User: Which surface of the 4-fold beta flower domain-containing protein from the Patescibacteria group does this nanobody cover?

Target, possibly a single domain: MAEIEKQINNKNSFFYRSNGYYLGFIKDGFLFDPNGIYLGWLEGKFVWDKRGFFRGVLTSIEDKNYILLEKFSILPTPRSPKTANNVAPLDPPPNIRPINLPVDIVDGFE

Starting nanobody: QVQLVESGGGLVQAEGSLRLSCLVSGDTISPAEVGWYRQAPGKQREFVARIFGDAFIKYADSVRGRFTISKDNSKKTLYLQMGSLQPEDTAVYYCRLSRRGDYWGQGTQVTVSS

Co-folded model of the target and the binder:
């Protein structure tokens, strides 16, 4: 059970914008852009940026990860920022096919 | 081609419960917005509930707290658990799948008697 959960986490380390472009990777609960620059962190499925503002929900669609936000929802209260050092970039995965979002759902990071 | 088949409708007394099912067949399910709509006699079709990406669930205000939408990806089935039913919930309920276009089922009748 724990080993399966580790495998799933390792397989789902990359995340994408809805237009299919590679947006970054997750390592040890922290998010980094393609160059390894620190972006924020996870609490469960909730993503907070490096300033502590909520950025969206980590969402898996066809085994690809996205960080998505519902427009006009009441956002969770900002958190005290967690810090992390920048890391070495991973080999980038290829961009993927775009997905269509409902009109009330947007990408959490630009 | 995607096909949607609803089931589970019927006649129920007020305050009763029903569970609707929608079997999705075809070669595509995701990424899809899937949900339920309903149409009462003499009214336009209205939104009931939807799921997107397994994480984004939305309900119409009129059903919040009484209805629960869910799905089982392995069975390609969308569900609507309806509780505390009222006569105003009487309608034909339609399953919808939206991806590159809209796909609708034929509907299932729900009738709530007082």
């Amino acid at each position: 059970m724990a080993e399966i959960e580790k495998q799933i986490n390792n397989k789902n380390s990359f995340f994408y914008r809805s237009n299919g472009y590679y947006l970054g990777f997750i390592k040890d609960g922290f998010l980094f852009d393609p160059n390894g620059i620190y972006l924020g962190w996870l609490e469960g499925k909730f993503v907070w940026d490096k300033r502590g503002f909520f950025r969206g929900v980590l969402t898996s669609i066809e085994d690809k990860n996205y960080i998505l936000l519902e427009k006009f929802s009441i956002l969770p209260t900002p958190r005290s920022p967690k810090t992390a050092n920048n890391v070495a970039p991973l080999d980038p995965p290829p961009n993927i096919r775009p997905i269509n979002l409902p009109v009330d759902i947007v990408d959490g990071f630009e | 081609q995607v096909q949607l088949v609803e089931s589970g409708g019927g006649l129920v007394q007020a305050e009763g419960s029903l569970r609707l099912s929608c079997l999705v067949s075809g070669d595509t399910i995701s990424p899809a917005e899937v949900g339920w709509y309903r149409q009462a006699p003499g009214k336009q079709r209205e939104f009931v509930a939807r799921i997107f990406g397994d994480a984004f669930i939305k309900y119409a205000d009129s059903v919040r707290g009484r209805f629960t939408i869910s799905k089982d990806n392995s069975k390609k089935t969308l569900y609507l658990q309806m509780g505390s039913l009222q006569p105003e919930d009487t309608a034909v309920y339609y399953c919808r799948l939206s991806r590159r276009g809209d796909y609708w089922g034929q509907g299932t009748q729900v009738t709530v008697s007082s």

Advisor: It covers the target's strand residues V57, T59, I61, L68, E70 and I105, along with loop residues E62 and N100 to D104, a mix of hydrophobic and acidic side chains. Every structure and outcome here is computed, and none has been checked by experiment. Numbering runs sequentially along each chain, without an antibody scheme.

User: The first trial is P31T/R99N. The binder's P31, in CDR1, rests on target E62, while its R99, in CDR3, hydrogen-bonds to target N100 through the backbone and lies near target R97. Is my colleague right that this variant binds more poorly?

Advisor: No, it is predicted to bind more strongly and becomes the parent sequence. T31 touches target I61 and E62, binder S30 gains a hydrogen bond to E62, and N99 adds one to target N100. Removing the repulsion between arginines may help too, but neither mutation can be credited alone.

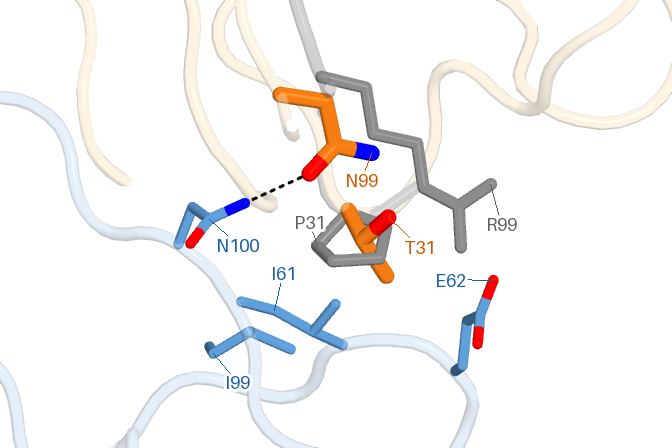
P31T/R99N near target I61, E62, I99 and N100, with old side chains gray, new ones orange and target residues blue. Each close-up shows one of several predicted models, with close polar atoms joined by dashes; some don't hold up in repeat predictions, and the text doesn't count them.

User: In CDR2, D54 forms a salt bridge with target K45. Would D54P be a gain or a loss?

Advisor: A predicted gain, so it joins the parent sequence. The salt bridge goes, and P54 sits against target T59. That packing, perhaps with a stiffer loop, seems worth more than the charge pair.

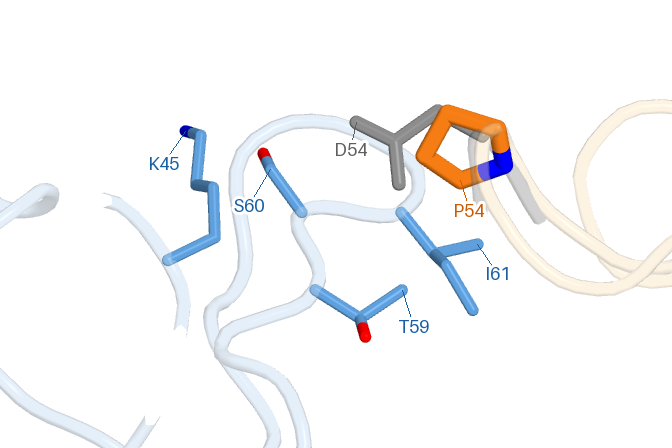
D54P with target K45, T59, S60 and I61.

User: Binder A55 grazes target V57, and F56 lies against target T59, L68, E70 and I105. Would you keep A55Y/F56Q or drop it?

Advisor: Drop it; predicted binding suffers greatly. The variant has no reliable placement on the target. Glutamine may be a poor substitute for a ring on this partly hydrophobic patch, or tyrosine may be too bulky; the trial cannot separate them.

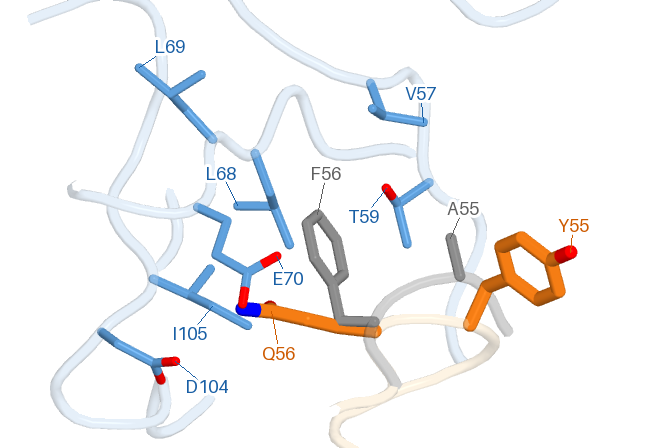
A55Y/F56Q laid onto the parent's pose, with target V57, T59, L68, E70 and I105.

User: T28, in CDR1, only brushes target E62. Does T28I undermine what the parent sequence does well?

Advisor: Yes, modelled binding is weaker. I28 makes no lasting contact, and binder F56 loses touch with target T59. The extra hydrophobic surface apparently finds no partner, though the distant change has no clear explanation.

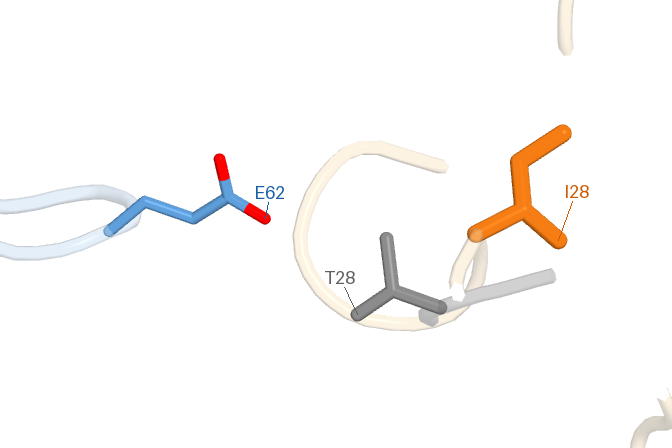
T28I beside target E62.

User: S98, in CDR3, has no consistent contact with the target. Does S98K weaken binding?

Advisor: No, it strengthens predicted binding and is carried forward. K98 makes no consistent contact either, and binder K58 loses a salt bridge it had with target E70, so the contacts don't explain the gain. Positive charge might suit this acidic site from a distance.

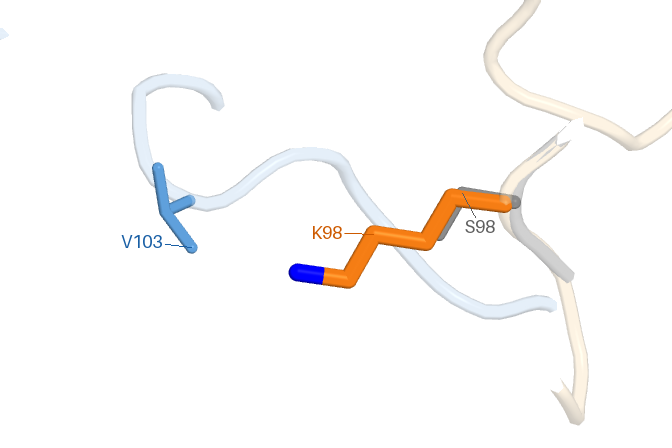
S98K with target V103.

User: Binder S30 nestles against target E62 and hydrogen-bonds to it, while G53 just skims target I61. My colleague expects S30Y/G53K to bind more poorly than the parent sequence. Do you agree?

Advisor: Yes, the prediction is far weaker binding. Y30 hardly reaches E62, while K53 presses on target T59 and I61 and hydrogen-bonds to the backbone of target S60. Binder A55 and F56 pick up contacts, but R50 loses its salt bridge to target D104, and T31 its contact with target I99. The added bulk may shift the whole binder.

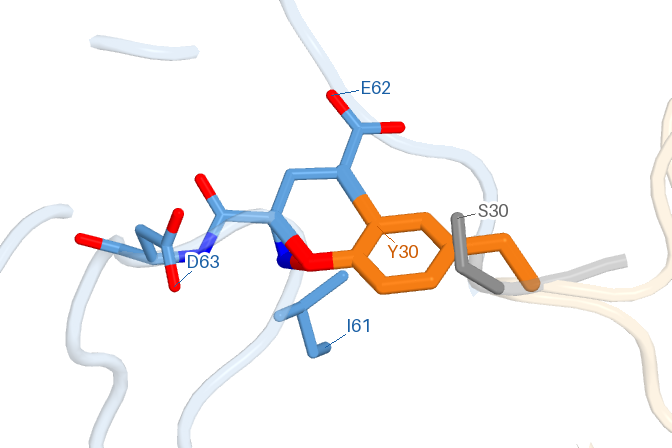
S30Y with target I61, E62 and D63.

User: F52, in CDR2, sits among target I61, L101, P102 and I105. Is F52V a gain or a loss?

Advisor: A large predicted loss, with no dependable binding pose. Valine is hydrophobic but probably too small to bridge those four residues.

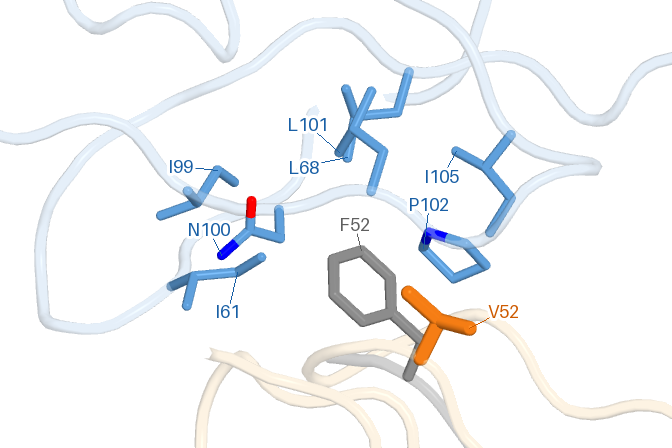
F52V laid onto the parent's pose, among target I61, L101, P102 and I105.

User: Back at binder F56, which covers target T59, L68, E70 and I105, would you keep or drop F56I?

Advisor: Drop it; computed binding falls sharply. I56 retains only E70 and I105, and binder R50 loses its salt bridge to E70. With this mutation isolated, the ring's breadth appears to matter beyond its hydrophobicity.

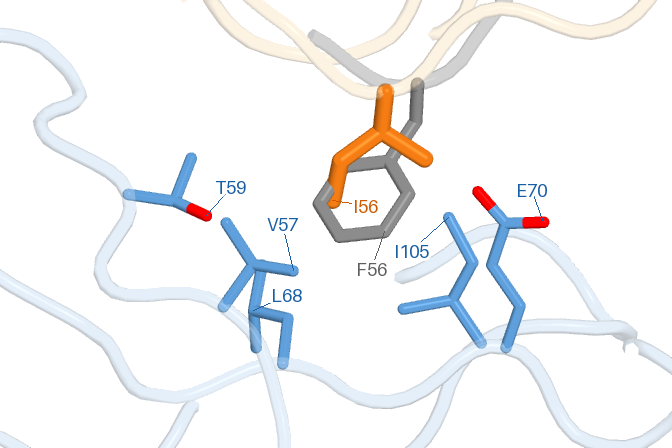
F56I with target V57, T59, L68, E70 and I105.

User: Does F52L undermine the parent sequence's hold on target I61, L101, P102 and I105?

Advisor: Yes, severely in the prediction, which finds no convincing pose. Leucine is longer than valine, yet presumably cannot replace a flat aromatic face.

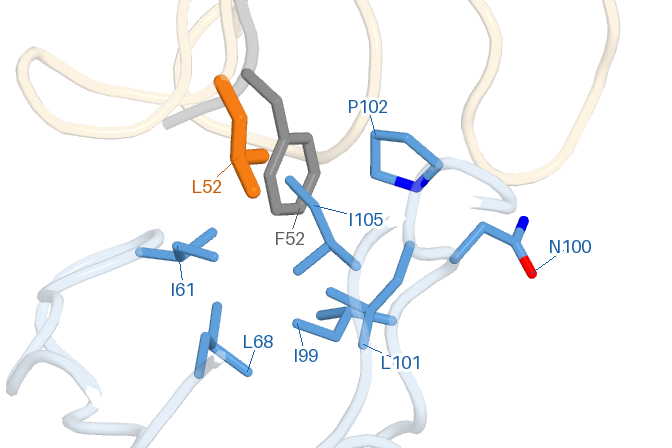
F52L among target I61, L101, P102 and I105.

User: Binder S30 has its hydrogen bond to target E62, and K98 has no regular partner. Does S30R/K98A weaken binding?

Advisor: Yes, it is expected to weaken it greatly. Neither new residue holds a contact, so R30 forms no salt bridge with E62. Binder T31 and F56 also part from target I99 and T59, respectively. Losing the hydrogen bond, the previously favorable lysine or both could be responsible.

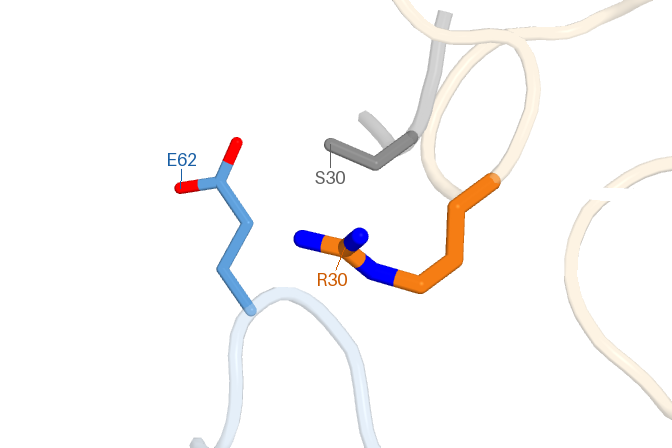
S30R near target E62.

User: My colleague thinks F52I, replacing the ring that touches target I61, L101, P102 and I105, binds more poorly. What is your opinion?

Advisor: The predictions side with your colleague, by a wide margin. Again no trustworthy pose emerges. Three aliphatic replacements fare alike, suggesting that this patch needs phenylalanine's size and shape.

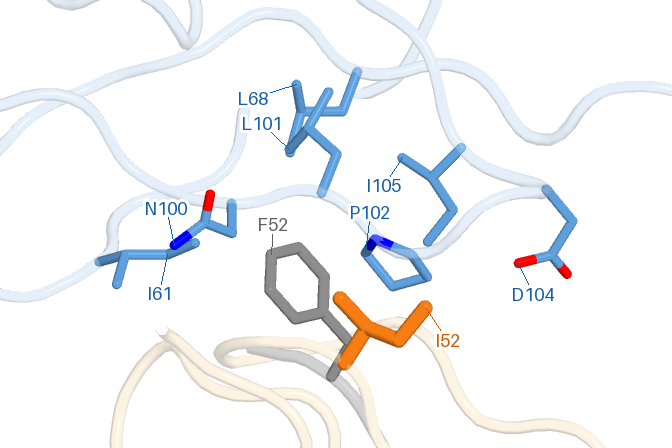
F52I laid onto the parent's pose, among target I61, L101, P102 and I105.

User: Binder S30 hydrogen-bonds to target E62, and T31 touches target I61, E62 and I99. Would S30E/T31L be a gain or a loss?

Advisor: Neither; predicted binding is about the same, and the parent sequence stays. E30 lies against E62 and hydrogen-bonds to its backbone, possibly offsetting their like charges. L31 keeps I61 and E62 but loses I99.

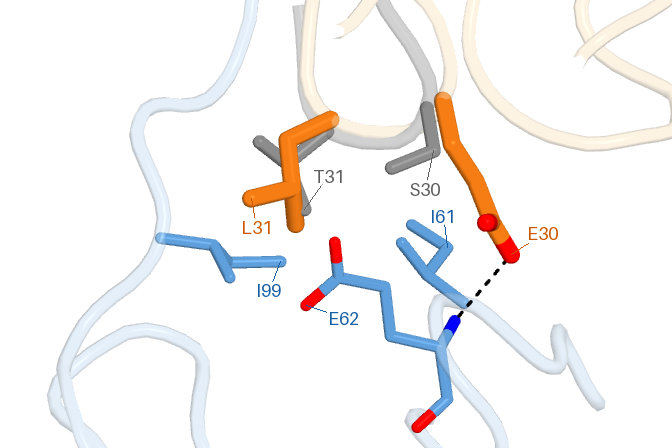
S30E/T31L with target I61, E62 and I99.

User: Binder G53 makes only glancing contact with target I61. Would you keep G53Q or drop it?

Advisor: Drop it; modelled binding suffers. Q53 leans on target T59 and I61, but binder P54 loses T59, and T31 loses target I99. A side chain here seems to displace existing contacts, or to disturb a turn that favors glycine.

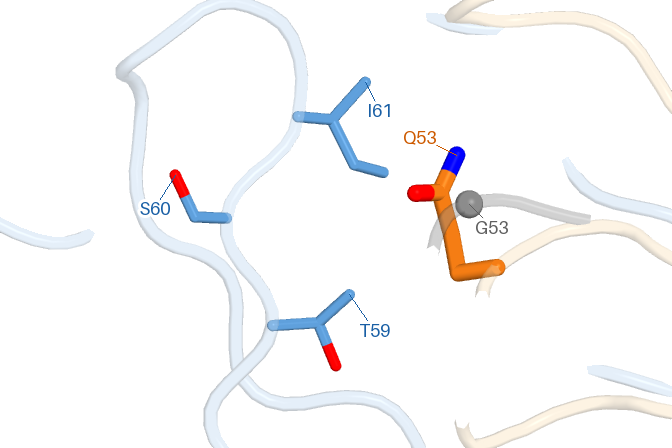
G53Q with target T59, S60 and I61.

User: The binder's R100, in CDR3, barely meets the target's N100. Does R100T undermine the parent sequence?

Advisor: No, it keeps pace in the prediction, though it is not adopted. T100 touches N100 just as lightly, so this side chain probably contributes little.

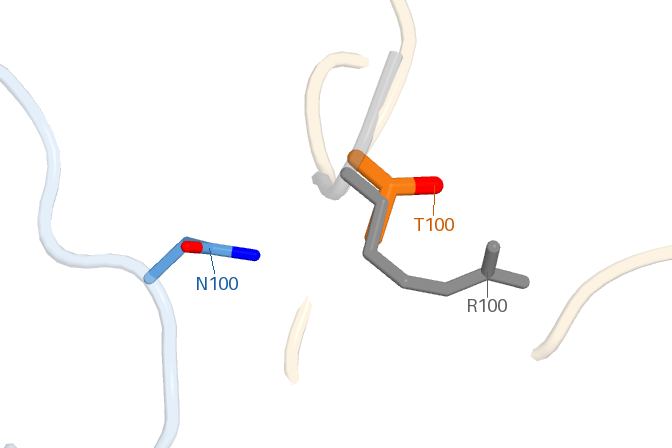
Binder R100T beside target N100.

User: Binder T31 contacts target I61, E62 and I99, and P54 rests on target T59. Does T31L/P54R weaken binding?

Advisor: Yes, predicted binding is much weaker. L31 again loses I99, and R54 finds no stable partner. Since T31L was tolerated alongside S30E, suspicion falls on losing the proline, although P54R is not isolated.

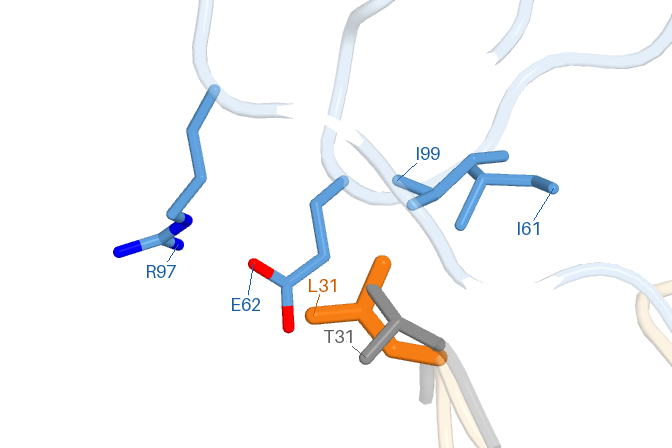
T31L with target I61, E62, R97 and I99.

User: S30G/G53S replaces the serine bonded to target E62 and the glycine skimming target I61. Is my colleague right to expect poorer binding?

Advisor: Yes, far poorer by the prediction. G30 only grazes I61 and E62, and S53 scarcely reaches target T59. Binder T28 gains a hydrogen bond to E62, but P54 comes off T59. Either mutation could be responsible, perhaps by changing the shape of its loop.

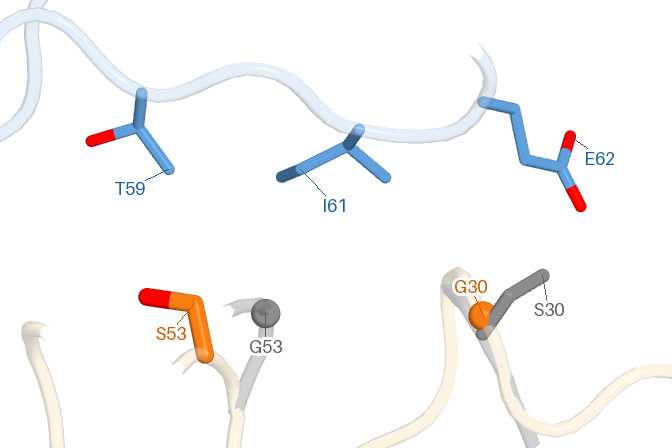
S30G/G53S with target T59, I61 and E62.

User: Which design is best overall?

Advisor: The one carrying P31T/D54P/S98K/R99N. It is predicted to bind far better than the start, with moderate confidence in the modelled interface.

Final nanobody: QVQLVESGGGLVQAEGSLRLSCLVSGDTISTAEVGWYRQAPGKQREFVARIFGPAFIKYADSVRGRFTISKDNSKKTLYLQMGSLQPEDTAVYYCRLKNRGDYWGQGTQVTVSS

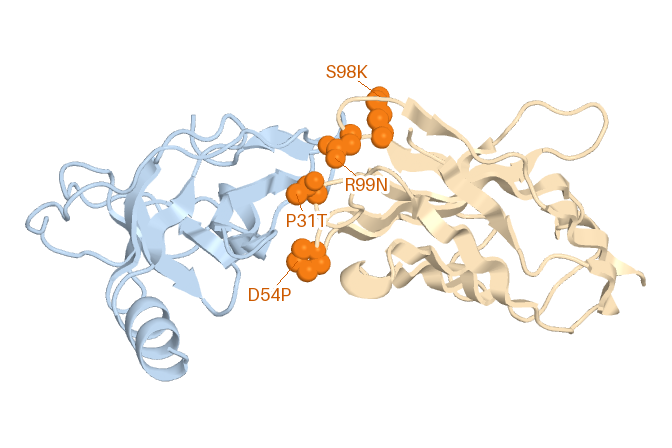
The whole final complex, with the target pale blue, the binder pale orange and side chains that differ from the start as orange spheres.

User: What does this target want from a binder?

Advisor: The predictions favor two aromatic anchors in CDR2: F52 against target I61, L101, P102 and I105, and F56 across target T59, L68, E70 and I105. They also favor glycine at binder position 53 and proline at 54, against target T59. Binder R50 pairs with target E70 and D104, and K58 with D104, which suggests keeping both positive, though neither was mutated.

In CDR1, they favor a hydrogen bond from position 30 to target E62, with threonine at 31, although E30 with L31 does about as well. In CDR3, they favor K98, for unclear reasons, and N99 bonded to target N100, a mutation seen only together with P31T. Binder position 100 accepts arginine or threonine.

They argue against aliphatic replacements for either ring, isoleucine at binder position 28 and side chains at 53, where even added contacts come with weaker predicted binding.